The binder covered a surface of proteasome assembly chaperone 3 formed mainly by β-strands and their adjoining loops, where nonpolar side chains lay among polar and charged ones. It was a helical minibinder of 64 residues. All structures and effects described here were computed, and none was confirmed by experiment.

Target sequence: MLPSAQISREIDGAQTEVLLQAFADRILVLVSQIGKVGNLIQATIPATTPLDPPPPPDPSEPNLTPLPVPPPAIQLTPLLGHGPSENMQTLHALYASQIATLVWIAEAEEALEAERRGVVVGLALRKSEATTGSTLSEHERRVFHGVMEIVRELLQRK

Starting binder sequence: KKKKIKKIKKKLNKKQKKIADKIIKYFKKAEDNSEAFIKFLIYLQAFLKTVDLKIVRELFEALQ

Computed backbone of the complex, before any changes:
């Protein structure tokens, strides 16, 4: 049985809820800190794209579990809604890419012939301090990694 | 199953109940139909604009 799993957790002071729901040809992941999800992005990847293992742990961050690098071949398609700002659009793209990569790695581990289902990521992230360019704040970074921990835990459920 | 869905619907206003009924319909169809999945997402997004994810979670759990 693989239909639905959810975890609610406080990450760096922000109450965060993650829901995973599987379908035959899609996987839905919803991430909410503000209760109402307004942006849905589909991530797809060619079935032949290799998935790299996570990098070794950063010695300066020994307690942080490394994340696999999202392949550059990922295609992100906005399905419904839109991000409110350029910075938020970039952050949402990072979430969608990373969540999808975790999903696809977990699928490959379960079955050698696993299809790479499209991953629909819905996001309602709390606004934080404005950041310049592509750099995340410390809070944003901790939330990002905390969400990916929840996603890993959800994927370990069968 | 019916009990859980009924309990969830008591928390919803009339407009939200109508959307939830559409979600339920297309959730069941979406398991093996890509077109139904797109319709499910349309109604889910409408629902998510008016309810917290907690209610969505309860609904999905009840539909398992």
């Amino acid at each position: 049985m693989l239909p639905s799993a959810q975890i609610s957790r406080e990450i760096d002071g922000a109450q965060t809820e993650v829901l995973l729901q599987a379908f035959a040809d899609r996987i839905l992941v919803l991430v909410s800190q503000i209760g109402k999800v307004g942006n849905l992005i589909q991530a797809t990847i060619p079935a032949t794209t290799p998935l790299d293992p996570p990098p070794p742990p950063d010695p300066s961050e020994p307690n942080l579990t490394p994340l696999p690098v999202p392949p550059p071949a990922i295609q992100l398609t906005p399905l419904l809604g839109h991000g409110p700002s350029e910075n938020m659009q970039t952050l949402h793209a990072l979430y969608a890419s990373q969540i999808a990569t975790l999903v696809w790695i977990a699928e490959a581990e379960e079955a050698l012939e696993a299809e790479r289902r499209g991953v629909v990521v819905g996001l309602a992230l709390r606004k934080s301090e404005a950041t310049t360019g592509s750099t995340l704040s410390e809070h944003e970074r901790r939330v990002f990694h905390g969400v990916m921990e929840i996603v890993r835990e959800l994927l370990q459920r069968k | 199953k019916k009990k859980k869905i009924k309990k969830i619907k008591k928390k919803l206003n009339k407009k939200q109940k109508k959307i939830a009924d559409k979600i339920i319909k297309y959730f069941k169809k979406a398991e093996d139909n890509s077109e139904a999945f797109i319709k499910f997402l349309i109604y889910l997004q409408a629902f998510l604009k008016t309810v917290d994810l907690k209610i969505v979670r309860e609904l999905f759990e009840a539909l398992q």

In the starting model, the binder's second helix lay against the target loop containing Phe23, its third ran from target Asp25 towards Val37 and Leu80, and its fourth crossed the strands bearing Gln6, Leu19 and Leu30. Each candidate was made from the working design, meaning the best design so far, and compared with it.

The first candidate combined F37L, I42V and L53A. Binder Phe37 had rested against target Phe23, Arg26 and Val120, Ile42 had grazed Leu80, and Leu53 had lain against Glu17, Leu30 and Ser32. The replacements made predicted binding weaker and were discarded. The candidate could not be placed reliably on the target, so its contacts were unknown, but shrinking all three side chains probably reduced the buried nonpolar surface.

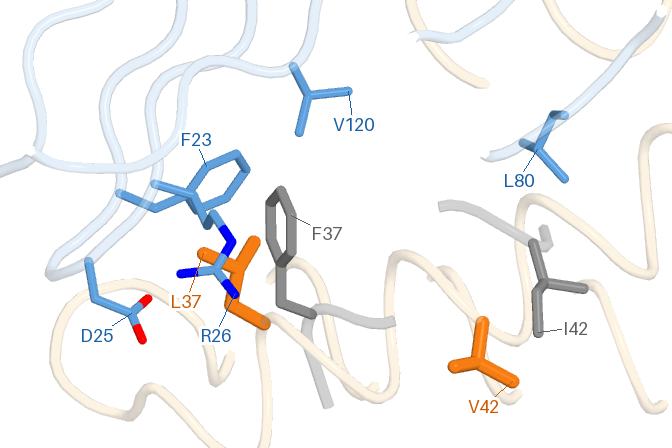
F37L and I42V near target Phe23, Arg26, Leu80 and Val120, with old side chains in gray, new ones in orange and target residues in blue. The close-ups each come from a single predicted structure, whose polar contacts are dashed; the text goes by what most predictions agree on, which may be fewer bonds.

The next candidate carried R57K, E58K and Q64N. Binder Arg57 had contacted target Gln6, Glu58 had lacked a consistent partner, and Gln64 had touched Pro3 and Ser4 while hydrogen bonding to Gln21. With these replacements, predicted affinity roughly held, and the starting design was retained. Lys57 still met target Gln6, and Asn64 hydrogen bonded to Ser4. Elsewhere, binder Lys54 reached target Glu17 and binder Phe60 left target Gln21, small shifts that may have cancelled.

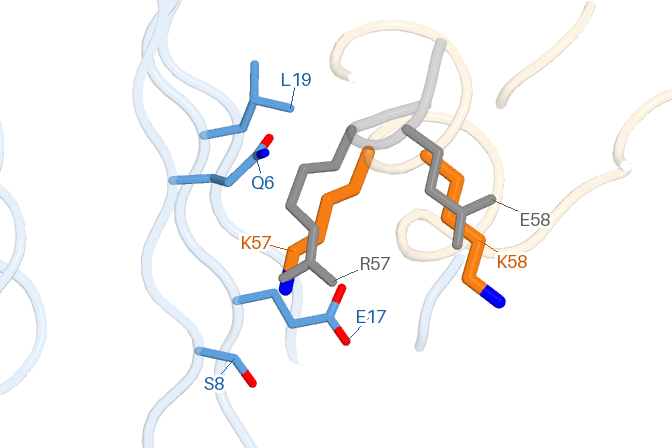
R57K and E58K with target Gln6, Ser8, Glu17 and Leu19.

A30E, S34R and L41I followed. Binder Ala30 had sat against target Phe23, Ser34 had hydrogen bonded to Asp25, and Leu41 had contacted Val120. Computed affinity for the target worsened, and the set was dropped. No dependable binding geometry emerged. Larger, charged side chains may have fitted poorly against the target's Phe23 loop, although the altered branching at binder position 41 could also have contributed.

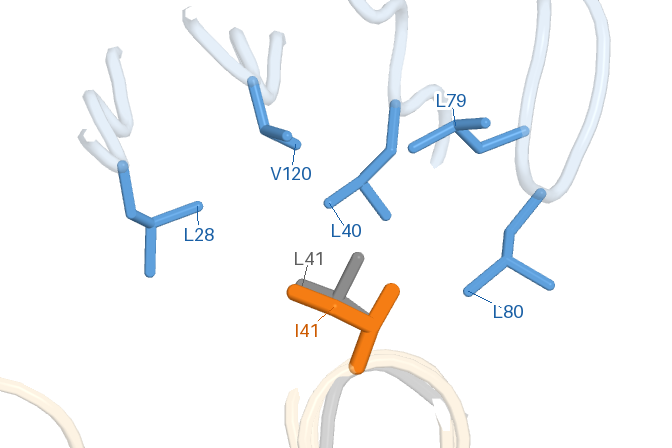
L41I, laid onto the earlier design's pose, with target Leu28, Leu40, Leu79, Leu80 and Val120.

Another candidate joined F37W, V56I and F60M. Binder Phe37 had occupied the patch formed by target Phe23, Arg26 and Val120, Val56 had brushed Leu19 and Leu30, and Phe60 had covered Leu19, Gln21 and Leu28. A binder carrying these replacements was expected to fall in affinity, so they were not kept. Its position on the target was uncertain. Since all three residues remained hydrophobic, the loss suggested that shape mattered as well as nonpolar character.

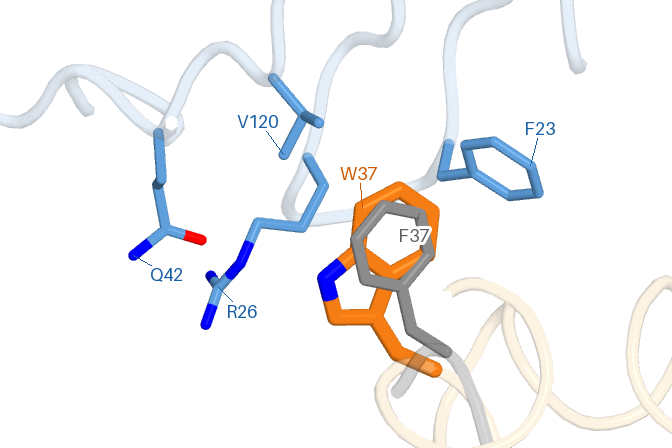
F37W with target Phe23, Arg26, Gln42 and Val120.

I42P, L53K and F60R altered binder Ile42, at the edge of target Leu80, and two fourth-helix residues: Leu53, over target Glu17, Leu30 and Ser32, and Phe60, over Leu19, Gln21 and Leu28. Assessed against the target, this variant showed a predicted loss in affinity and was set aside. The complex was too uncertain to interpret. Proline could have disrupted the third helix, and burying charges against leucines would be expected to carry a desolvation cost.

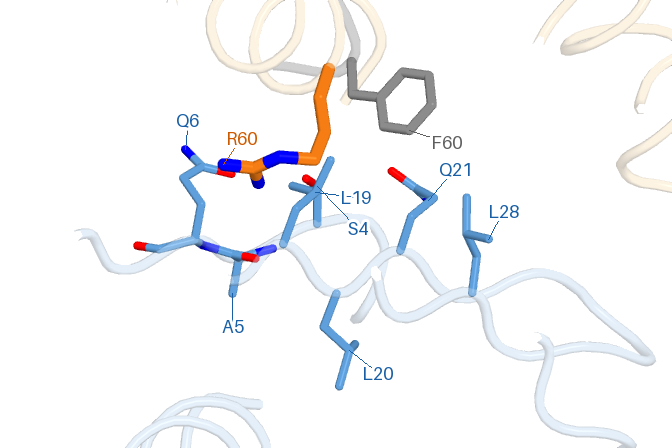
F60R, laid onto the earlier design's pose, with target Gln6, Leu19, Gln21 and Leu28.

Q64N was then examined alone. The binder's terminal Gln64 had touched target Pro3 and Ser4 and hydrogen bonded to Gln21. The replacement made no appreciable difference to predicted binding and was not adopted. Asn64 gave up the packing but kept the bond to target Gln21, suggesting that either amide could serve here.

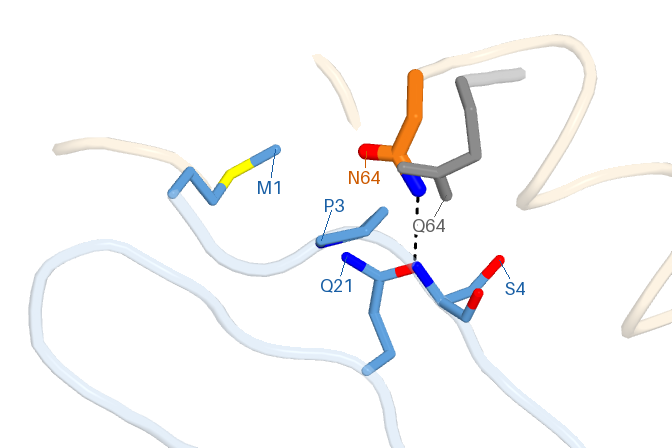
Q64N with target Met1, Pro3, Ser4 and Gln21.

A30Q, F60Q and E61R came together. Binder Ala30 had adjoined target Phe23, Phe60 had spanned Leu19, Gln21 and Leu28, and Glu61 had only just reached Gln6. As a result of the replacements, predicted affinity decreased, leaving the working design unchanged. No trustworthy contacts could be assigned. Exchanging an aromatic ring for a polar amide over two target leucines was a plausible cause, though it was not tested separately.

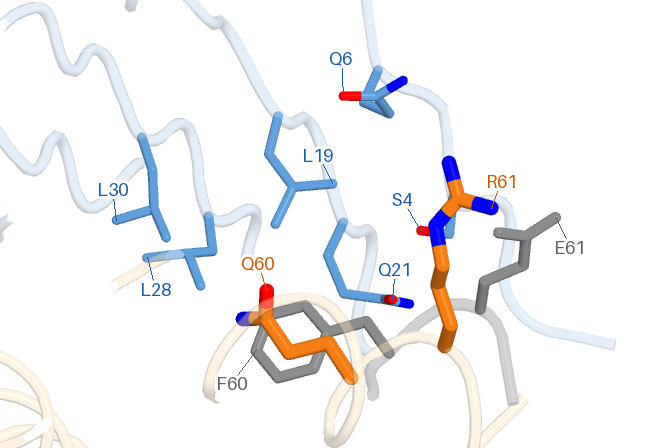
F60Q and E61R with target Gln6, Leu19, Gln21 and Leu28.

The following candidate contained F27A, F37R and D52E. Binder Phe27 had leaned on target Gln21 and Phe23, Phe37 had met Phe23, Arg26 and Val120, and Asp52 had skimmed Gly35 and Lys36. Modelled affinity for the target worsened, and the candidate was abandoned. Its placement was unresolved, but it had lost two rings that flanked target Phe23, and the new arginine may have been repelled by target Arg26.

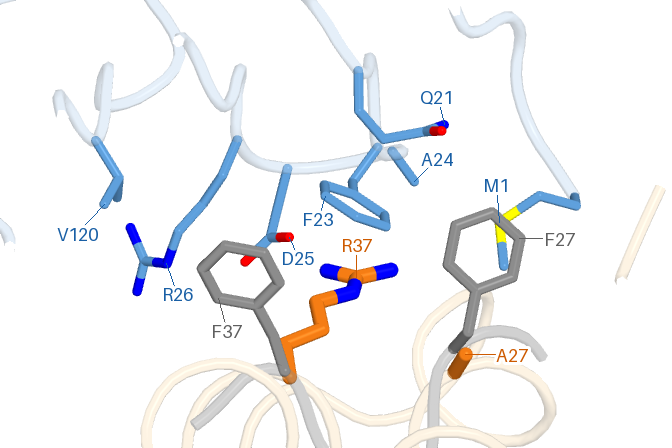
F37R and F27A with target Gln21, Phe23, Arg26 and Val120.

F40L, Q45Y and K49Q all lay in the third helix. Binder Phe40 had contacted target Phe23 and Leu28, Gln45 had rested on target Leu40 and Leu80, and Lys49 had brushed Lys36. With these replacements, the binder's affinity was predicted to rise greatly, and the candidate became the working design. Tyr45 lay against target Gly38, Leu40, Leu80 and Gly81 and hydrogen bonded to the backbone of Gly38. Binder Gln49 bonded to the backbone of target Val37, while binder Leu40 retained only the contact with Phe23. Tyrosine plausibly suited a site offering both leucine side chains and accessible backbone, but this candidate alone could not apportion the credit.

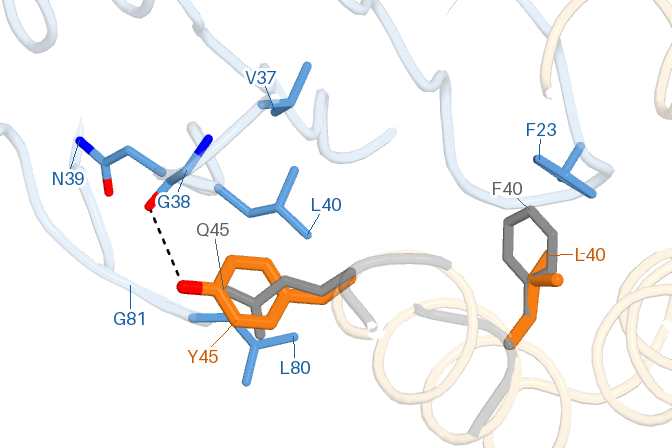
Q45Y and F40L with target Phe23, Gly38, Leu40, Leu80 and Gly81.

S34K, F37D and L53N were introduced into that design. Binder Ser34 had hydrogen bonded to target Asp25, Phe37 had engaged Phe23, Arg26 and Val120, and Leu53 had covered Glu17, Leu30 and Ser32. The variant showed a large loss in computed affinity and was rejected. No reliable arrangement of the two chains was found. Short polar residues at positions 37 and 53 probably sacrificed hydrophobic packing on two binder helices at once.

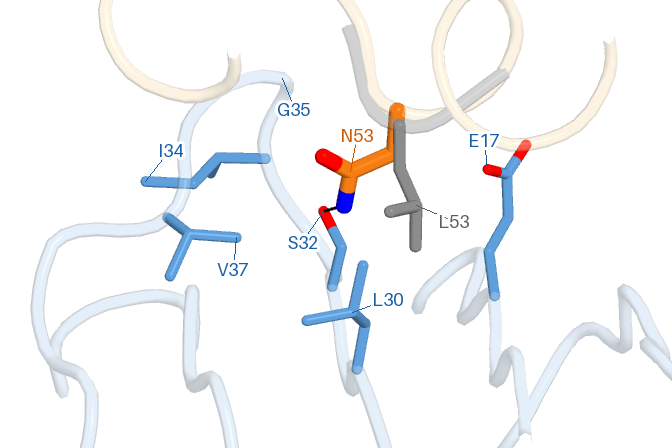
L53N with target Glu17, Leu30, Ser32 and Gly35.

Q49N shortened the binder glutamine that had hydrogen bonded to the backbone of target Val37. It made predicted binding weaker, so Gln49 stayed. Asn49 lost that bond and only grazed target Lys36 and Val37. Because the amide was preserved and just one methylene removed, insufficient reach was the likely explanation.

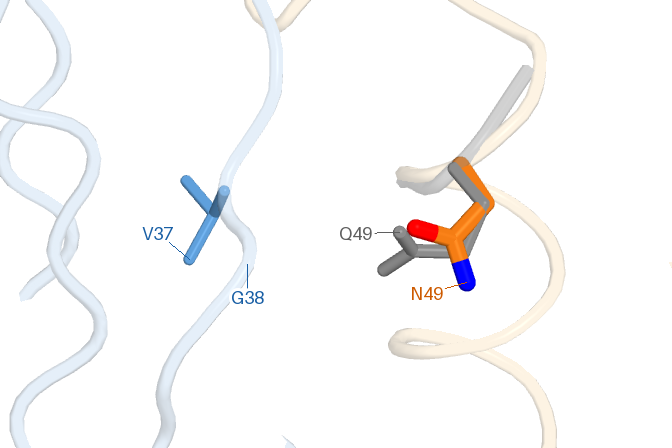
Q49N with target Val37 and Gly38.

E31L, R57Q and Q64N were tried next. In the working design, binder Glu31 had made marginal contact with target Met1 and Ala24, Arg57 had lain on Gln6 and Leu19, and Gln64 had bonded to Gln21. As a result of these replacements, predicted affinity increased, and all three were carried forward. Leu31 joined the residues around target Phe23, Gln57 kept the arginine's partners, and Asn64 hydrogen bonded to target Ser4 and Gln21. Binder Ala30 gained a main-chain hydrogen bond with target Ala24, and binder Lys54 a salt bridge with target Glu17, although Tyr45 lost its contact with Gly81. Q64N had been neutral in the starting design, so the gain more likely arose from added nonpolar cover at position 31, the change at position 57, or both.

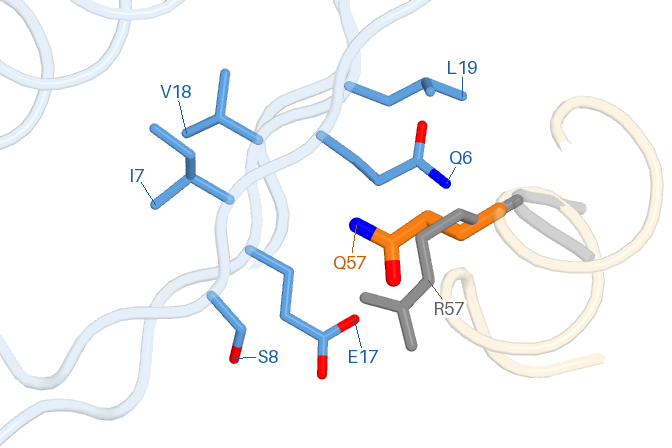
R57Q with target Gln6, Ser8, Glu17 and Leu19.

Q57M then replaced the binder glutamine lying against target Gln6 and Leu19. Computed affinity for the target improved, and methionine entered the working design. Met57 lay against target Gln6 and Glu17, with its backbone hydrogen bonded to Gln6. Binder Tyr45 regained target Gly81, and binder Asp52 settled against target Gly35. A flexible nonpolar chain may have fitted across these strands at a lower desolvation cost than an amide.

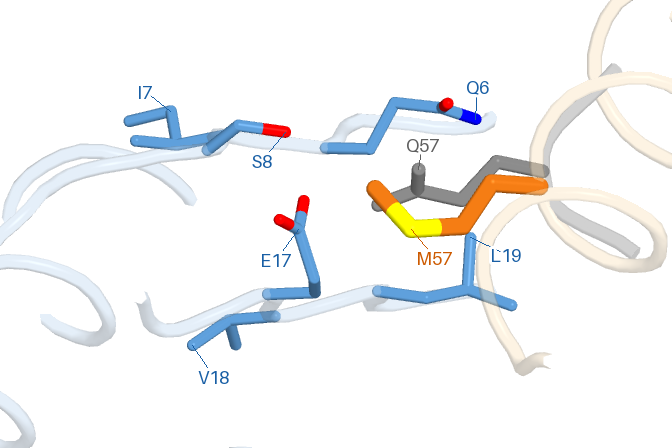
Q57M with target Gln6, Glu17, Val18 and Leu19.

Y45R exchanged the binder tyrosine that had contacted target Gly38, Leu40, Leu80 and Gly81 and bonded to the Gly38 backbone. A binder carrying it was predicted to fall sharply in affinity, and Tyr45 was retained. Arg45 kept only target Leu80. The bond from binder Gln49 to target Val37 also disappeared, as did the contact of binder Leu53 with target Glu17, although Met57 gained target Val18 and Leu19. This single replacement implied that the tyrosine both filled its own site and helped to position its neighbours.

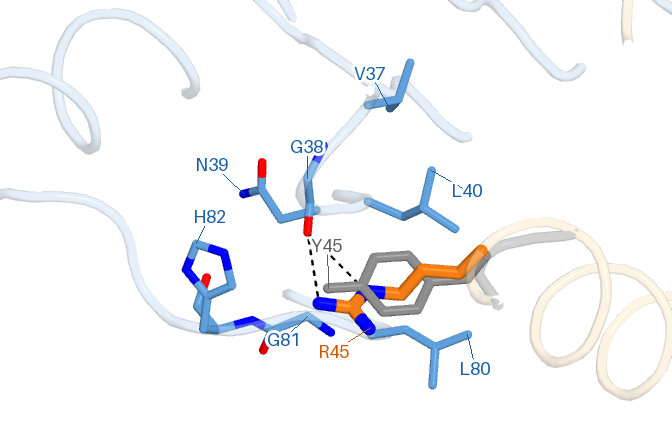
Y45R with target Val37, Gly38, Leu40, Leu80 and Gly81.

K1S, S34P and T50I formed another candidate. Binder Lys1 had had no persistent contact, Ser34 by now only brushed target Asp25, and Thr50 had lightly touched Lys36. The variant showed a gain in predicted affinity and became the working design. Pro34 nestled against target Ala24 and Asp25, whereas Ser1 remained free and Ile50 peripheral. Proline is often well accommodated at the beginning of a helix and may have steadied the third helix against this loop, but its contribution was not isolated.

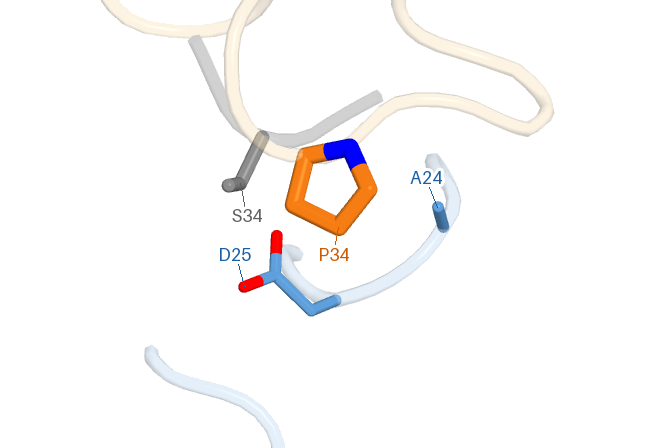
S34P with target Ala24 and Asp25.

F27Y, Y45N and I50F were then combined. Binder Phe27 had contacted target Gln21 and Phe23, Tyr45 had occupied the site formed by Gly38, Leu40, Leu80 and Gly81, and Ile50 had grazed Lys36. The replacements made predicted binding much weaker and were discarded. Tyr27 kept its partners and added a hydrogen bond to target Gln21, Phe50 stayed peripheral, and Asn45 reached only target Leu80. Binder Gln49 and Asn64 lost their bonds to target Val37 and Gln21, respectively. The resemblance to Y45R pointed to removal of Tyr45 as the probable main cause.

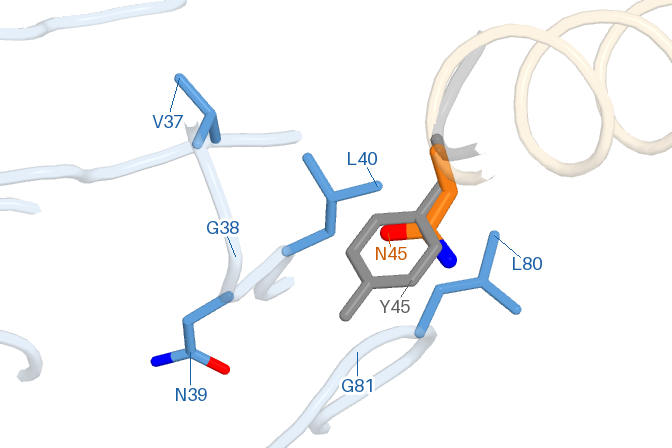
Y45N with target Val37, Gly38, Leu40, Leu80 and Gly81.

E61K reversed the charge of binder Glu61, which had lightly touched target Gln6. Predicted affinity approximately held, and the working design stood. Lys61 made the same glancing contact, probably too slight for its charge to matter.

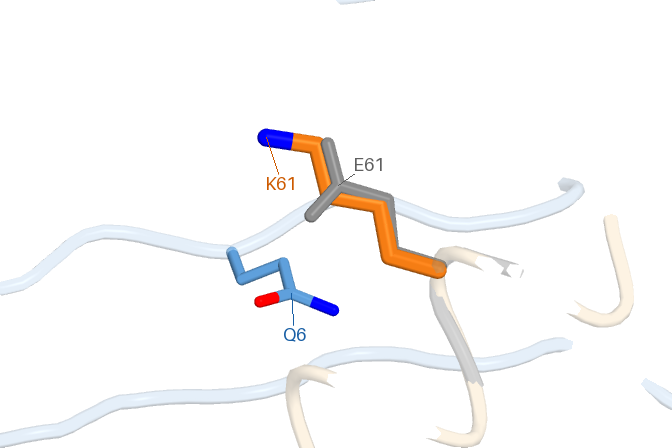
E61K with target Gln6.

E58K made the same reversal at binder Glu58, also on the fringe of target Gln6. Modelled affinity for the target was essentially maintained, and the replacement was not taken up. Lys58 remained at that fringe, consistent with a side chain facing mostly solvent.

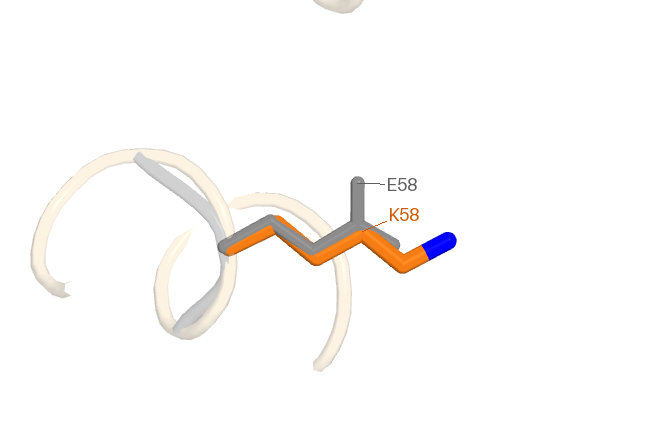
E58K, with no target residue close enough to be drawn.

F37V, L41V and M57I introduced β-branched residues. Binder Phe37 had contacted target Phe23, Arg26 and Val120, Leu41 had met Val120, and Met57 had lain on Gln6 and Glu17, bonding to Gln6 through its backbone. With this set, the binder's affinity was expected to fall, and the working design was kept. Val37 retained target Phe23 and Arg26 but lost Val120, while Val41 merely skimmed target Leu40, Leu79, Leu80 and Val120. Ile57 contacted target Gln6 and Leu19 without the hydrogen bond, and binder Pro34 lost target Ala24. The thinner packing apparently outweighed a new salt bridge between binder Asp52 and target Lys36.

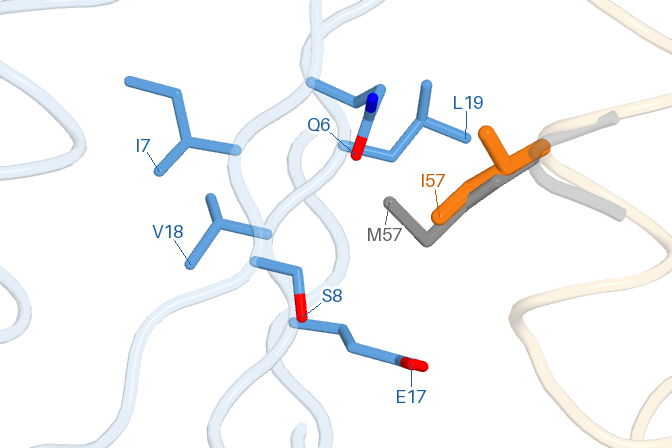
M57I with target Gln6, Glu17, Val18 and Leu19.

The best design overall thus carried K1S, E31L, S34P, F40L, Q45Y, K49Q, T50I, R57M and Q64N. Its interface was modelled with confidence, and its predicted binding was far stronger than that of the starting design.

Final binder sequence: SKKKIKKIKKKLNKKQKKIADKIIKYFKKALDNPEAFIKLLIYLYAFLQIVDLKIVMELFEALN

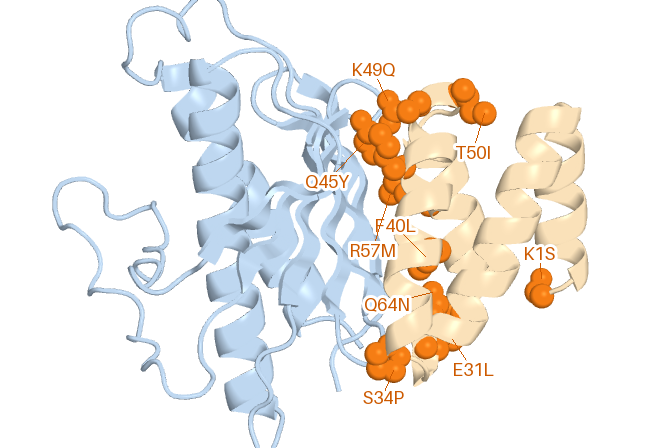
The whole final complex, with the target in pale blue, the binder in pale orange and side chains that differ from the start as orange spheres.

Taken together, the predictions favored a binder that covered the target's nonpolar surface and hydrogen bonded to the backbone beside it. The clearest evidence, from single replacements, supported tyrosine at binder position 45 against target Gly38, Leu40 and Leu80, glutamine at 49 for its reach to the Val37 backbone, and methionine over glutamine at 57 beside Gln6 and Glu17. Combined replacements gave less direct support to phenylalanine at binder positions 27 and 37 and nonpolar residues at 30 and 31 around target Phe23, and to proline at 34 beside Ala24 and Asp25. They likewise favored leucine at 41 against target Val120, and leucine at 53 and phenylalanine at 60 over the target's strand leucines.

Binder position 64 accepted either amide, and positions 58 and 61 tolerated charge reversal. The predictions disfavored losing the tyrosine at 45 or shortening the amide at 49, and they went against every combination that shrank, reshaped or made polar the hydrophobic residues at 37, 53 or 60.